The site on this ANR family transcriptional regulator from the Vibrio harveyi group poses a mixed chemical problem. Its helices expose leucines and aromatic rings among amides and glutamates, so an antibody must cover greasy surface while satisfying the polar groups it buries. All structures and outcomes here come from computation, and none has been measured.

The target: MKSKTYVELAKHAGQAEREGRWQDAYQFWSLAQQNASGNHTDNAWAERRALFCQHRIPKPNPIVAKLKTYFFNKSYRHDQ

The starting antibody Fv: VH: QVQLQQSGPELVRPGASVKMSCKASGYDFLFNIIHWVKQRPGQALEWIGMINPYNDEATLNQKFRGKATLNVDKSSNTAYMQLSSLTSEDSAVYYCARNVLSLLYWGQGTTLTVSS VL: DIQMTQSPASLSASVGETVTITCRASENIGDMLTWYQQKQGKSPQLLVYNADILEEGVPSRFSGSGSGTQFSLKINSLQPEDFGGYFCQHRYSNPRTFGGGTKLEVK

Numbering is sequential along each chain. Antibody residues are marked heavy or light, and the others are the target's. Initially, heavy Phe31 and Tyr54 cover Phe28 and its neighbours, CDR-H3 spans Ser30, Gln34, Glu47 and Leu51, and the light chain meets Gly38, His40 and Asn43. Each mutant is compared with its parent, the best design so far.

If the binder takes on heavy Ile33→Asn and light Ser93→Asn, its predicted engagement is enhanced. In CDR-H1, heavy Asn33 gives up the isoleucine's packing on Leu31 and Gln34 but keeps the backbone hydrogen bond to Gln34; an amide may suit these partly polar surroundings. Light 93, in CDR-L3, still only grazes Ser37 and Gly38, while light Arg96 gains a bond to Ser37. Both mutations carry forward.

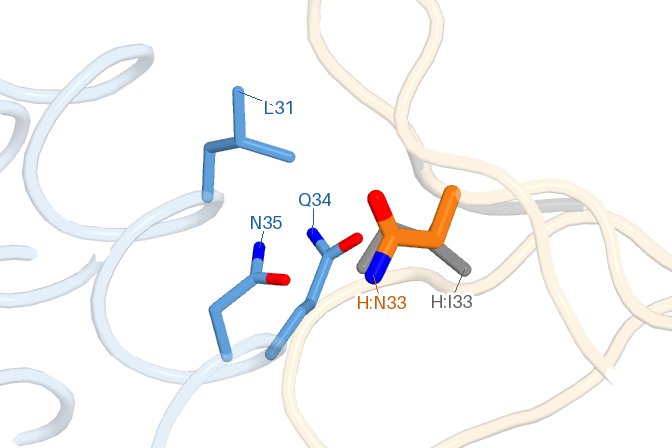
Heavy Ile33→Asn beside Leu31, Gln34 and Asn35, with the old side chain gray, the new one orange and target residues blue. Throughout, dashed lines are the polar contacts of just the one model drawn; some don't hold up in repeat predictions, and the text doesn't count them.

All told, the mutant with heavy Glu57→Ala and light Asn93→Tyr is predicted to bind far more weakly. Alanine cannot make the CDR-H2 glutamate's hydrogen bond to Thr5, and the tyrosine now presses on Gly38. Either the lost bond or the added bulk could be responsible.

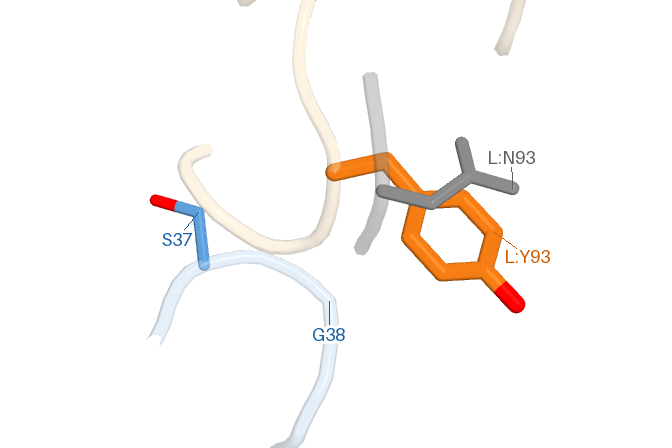
Light Asn93→Tyr beside Ser37 and Gly38.

The binder with heavy Leu30→Ile and light Gly30→Tyr outbinds its parent in the model and replaces it. Heavy 30 only brushes Leu31 either way, whereas the CDR-L1 tyrosine lays a ring against His40, which glycine did not reach. Light Asn50 gains a bond to Glu47 and light Tyr92 adds contacts with Gly38, though light Arg96 releases Ser37.

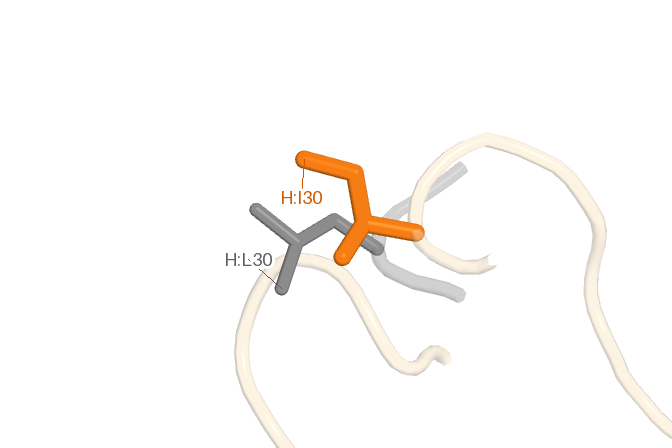
Heavy Leu30→Ile, with no target residue near enough to draw.

Heavy Tyr54→Trp and light Arg91→Asn, placed in the parent, leave predicted binding about where it was. The larger CDR-H2 ring keeps Leu9, Phe28 and Leu31 and adds Glu8 and His12. However, the shorter light Asn91 loses Asn43, and heavy Ser102 loses its bonds to Gln33 and Glu47. Gains and losses may cancel, and the parent stays.

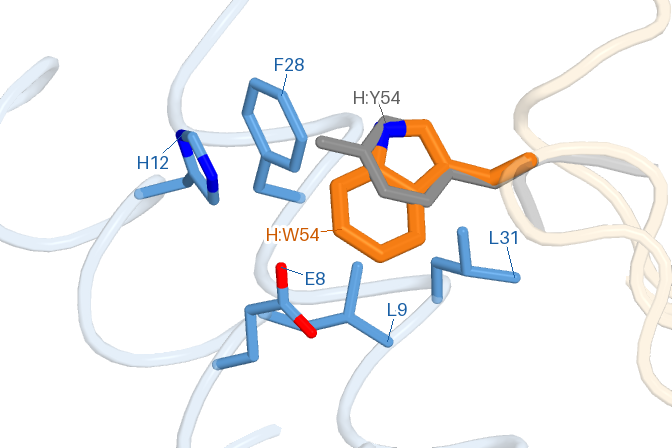
Heavy Tyr54→Trp among Glu8, Leu9, His12, Phe28 and Leu31.

With heavy Arg98→Asn and light Tyr49→Lys, computed affinity is lower. The CDR-H3 arginine's long side chain rests on Phe71, which asparagine fails to reach, and heavy Ser102 loses Gln33. Light 49, a framework position, holds no lasting contact in either form, so any effect there is probably indirect.

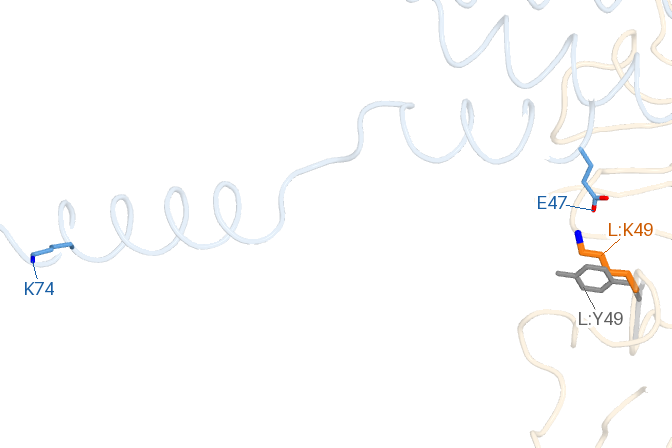
Light Tyr49→Lys with Glu47 and Lys74.

If the binder takes on heavy Tyr54→Gly and heavy Val100→Pro, its predicted engagement is severely impaired. No reliable binding arrangement emerges, so new contacts cannot be read. Glycine removes the ring covering Leu9, Phe28 and Leu31, while proline could distort CDR-H3 where valine lightly touches Tyr26 and Gln34.

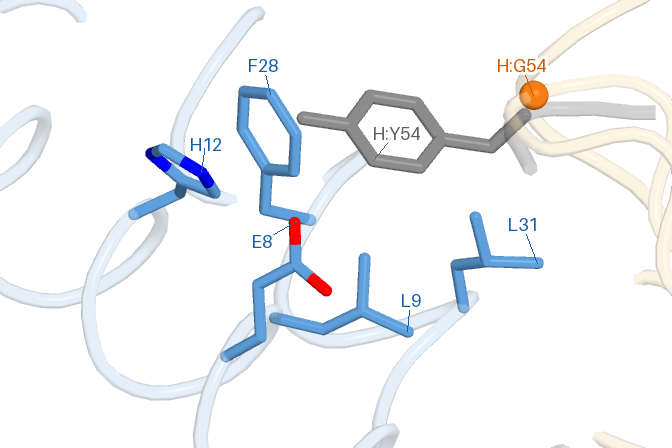
Heavy Tyr54→Gly laid onto the parent's pose, with Glu8, Leu9, His12, Phe28 and Leu31.

Overall, the mutant with heavy Ser102→Tyr and heavy Leu103→Tyr is expected to bind much as the parent does, and is set aside. Heavy Tyr102 keeps a hydroxyl and the bond to Glu47, and also packs on that residue, while heavy 103 loses a faint touch on Lys74. The antibody shifts, and heavy Leu101 takes over contact with Gln33.

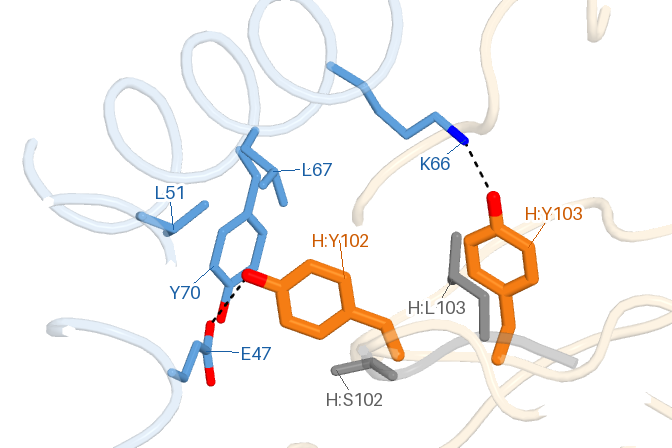
Heavy Ser102→Tyr and Leu103→Tyr, the parent laid onto the new pose, with Glu47, Leu51, Lys66, Leu67 and Tyr70.

The binder with light Tyr30→Asn and light Glu56→Ala roughly matches the parent in the model, and the parent stays. Packing on His40 dwindles, and CDR-L2 loses glancing contacts with Asn73 and Arg77. The contacts gained earlier by light Asn50 and Tyr92 disappear, while light Arg96 recovers Ser37. The light chain seems to have two comparable arrangements, making that ring optional.

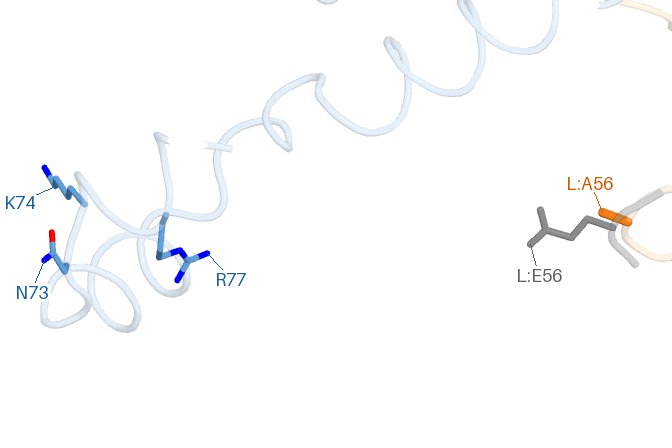
Light Glu56→Ala near Asn73, Lys74 and Arg77.

Heavy Asn32→His, placed in the parent, shifts predicted binding favorably and is kept. Both side chains merely skim Leu31 and Gln34, and heavy Asn99 actually loses its backbone bond to Gln34. The contacts do not explain the gain; perhaps the ring steadies CDR-H1.

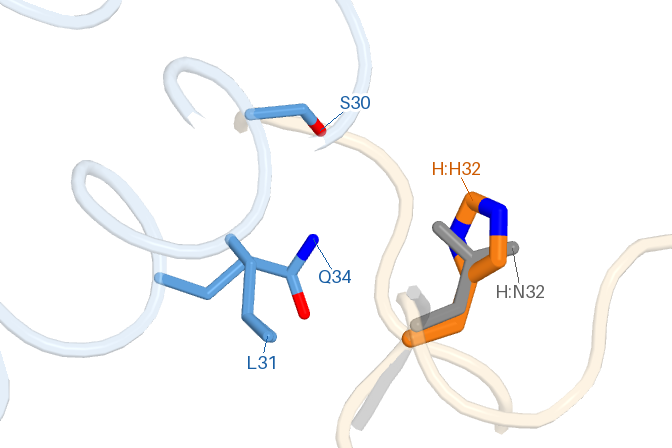
Heavy Asn32→His near Ser30, Leu31 and Gln34.

With heavy Leu101→Gln, computed affinity is far lower. The CDR-H3 leucine packs on Ser30, whereas glutamine bonds to Gln33 and Glu47, the partners heavy Ser102 now loses. Heavy Asn33 also loses a bond to Asn35, and new bonds from heavy Tyr54 to His12 and light Arg96 to the Gln34 backbone do not compensate. The likely lesson is that burying an amide costs water contacts, and borrowing a neighbour's partners repays little.

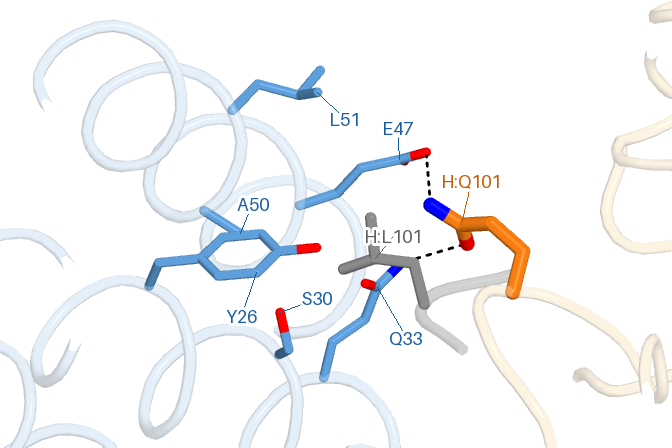
Heavy Leu101→Gln among Tyr26, Ser30, Gln33, Glu47, Ala50 and Leu51.

If the binder takes on heavy Asn33→His and light Asn93→His, its predicted engagement is impaired. Heavy His33 trades the Asn35 bond for extra bonding and packing with Gln34, and light His93 leans on Gly38. Heavy Leu101 reaches Leu51, but heavy Phe31 loses its backbone bond to Gln34 and heavy Asn52 leaves Leu31. Either ring may be crowding its surroundings.

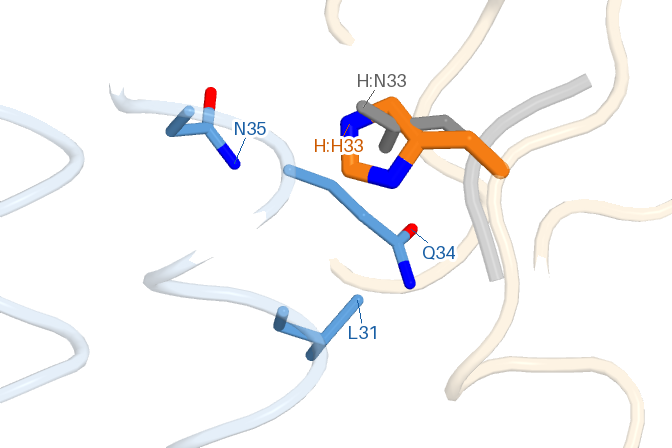
Heavy Asn33→His beside Leu31, Gln34 and Asn35.

On balance, the mutant with heavy Tyr54→Gln and heavy Ser102→Asn is predicted to bind far more weakly. Glutamine keeps Leu31 but abandons Leu9 and Phe28. Heavy Asn102 only grazes Gln33 and Asn43, and heavy Asn33 loses Asn35. Since the heavy Tyr54→Trp mutant tolerates losing both of the serine's bonds, the missing ring is the likelier cause.

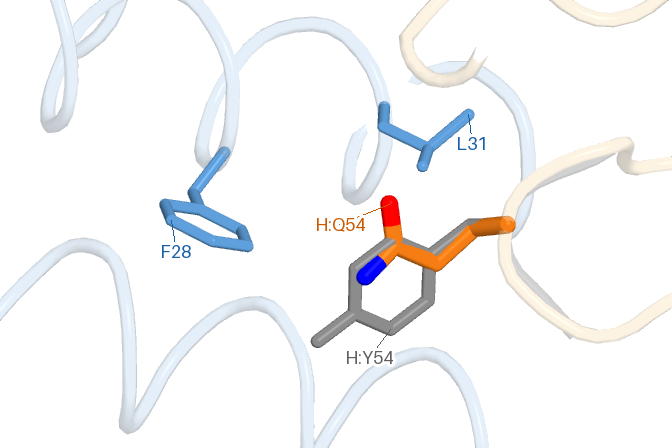
Heavy Tyr54→Gln, the parent laid onto the new pose, with Phe28 and Leu31.

The binder with heavy Asp28→Asn about equals the parent in the model and is not adopted. Either residue just brushes Gln27 from CDR-H1, so the charge alone seems to matter little.

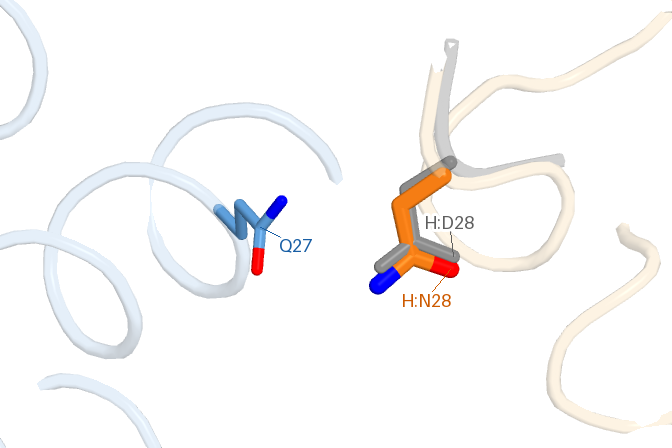
Heavy Asp28→Asn near Gln27.

Light Met32→Glu, placed in the parent, leaves predicted binding essentially unchanged and is not kept. The CDR-L1 methionine packs on His40 and Asn43; glutamate keeps His40 and hydrogen-bonds to it but drops Asn43, apparently an even trade.

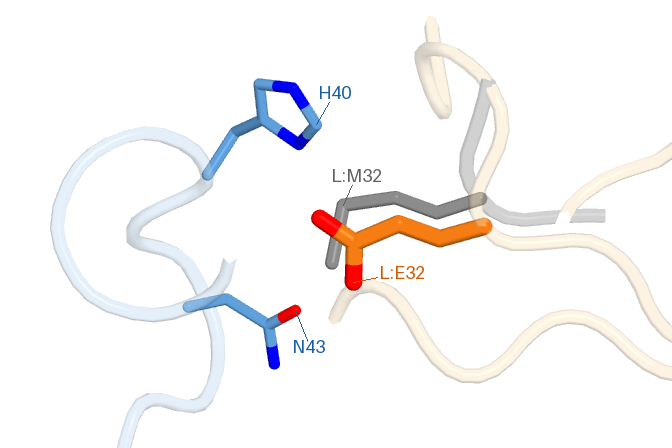
Light Met32→Glu with His40 and Asn43.

With heavy Asn52→Ile, computed affinity is similar, and the parent stands. The CDR-H2 isoleucine keeps Leu31 and adds packing on Asn35, perhaps offset by lost bonds from light Asn50 to Glu47 and light Asn94 to Ser37.

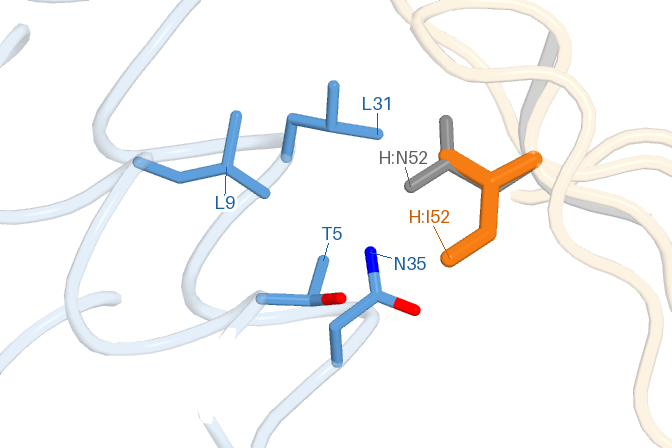
Heavy Asn52→Ile among Thr5, Leu9, Leu31 and Asn35.

If the binder takes on heavy Asp28→Asn and heavy Leu103→Arg, its predicted engagement is enhanced, and both are kept. Heavy Asn28 still only brushes Gln27 and is neutral alone, which points to the arginine or the combination. Heavy 103 has no lasting target contact before or after, but heavy Leu101 gains packing on Leu51, suggesting an indirect effect on CDR-H3.

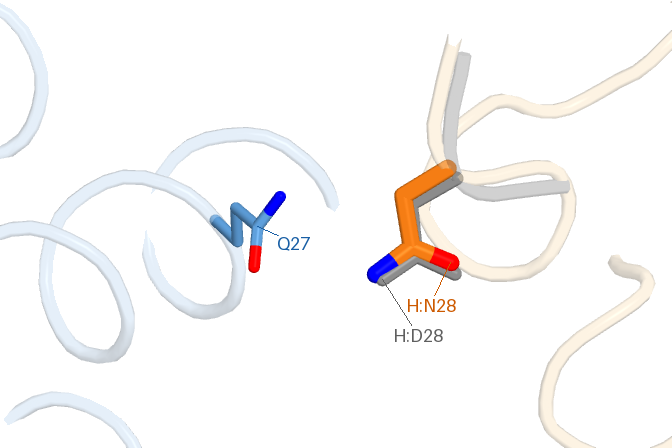
Heavy Asp28→Asn near Gln27.

This mutant is the best overall, with a confidently modelled interface and predicted binding far better than the starting antibody's. It carries heavy Asn28, Ile30, His32, Asn33 and Arg103, and light Tyr30 and Asn93.

Its sequence: VH: QVQLQQSGPELVRPGASVKMSCKASGYNFIFHNIHWVKQRPGQALEWIGMINPYNDEATLNQKFRGKATLNVDKSSNTAYMQLSSLTSEDSAVYYCARNVLSRLYWGQGTTLTVSS VL: DIQMTQSPASLSASVGETVTITCRASENIYDMLTWYQQKQGKSPQLLVYNADILEEGVPSRFSGSGSGTQFSLKINSLQPEDFGGYFCQHRYNNPRTFGGGTKLEVK

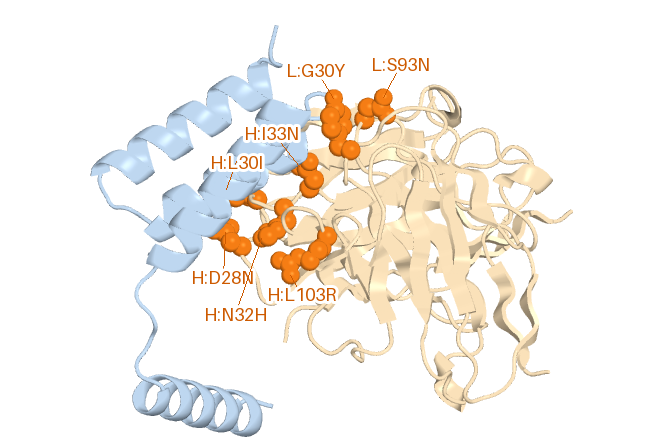
The final complex, target pale blue and binder pale orange, with side chains that differ from the start as orange spheres.

The predictions favor an aromatic ring at heavy 54 over Leu9, Phe28 and Leu31, supported by heavy Phe31, and a nonpolar heavy Leu101 against Ser30 and Leu51. Around these they favor polar partners: heavy Asn33 for Gln34 and Asn35, heavy Glu57 for Thr5, and heavy Ser102 and light Arg91 for Glu47, though those last two appear replaceable. Light Tyr92 and Asn94 hold the loop at Ser37 and Gly38, while light 30, light 32 and heavy 52 accept varied chemistry. Heavy His32 and Arg103 seem to help with little direct contact. The clearest thing to avoid is glutamine at heavy 101. Paired mutations also caution against removing the ring at heavy 54, shortening heavy Glu57 or Arg98, and putting rings at heavy 33 or light 93.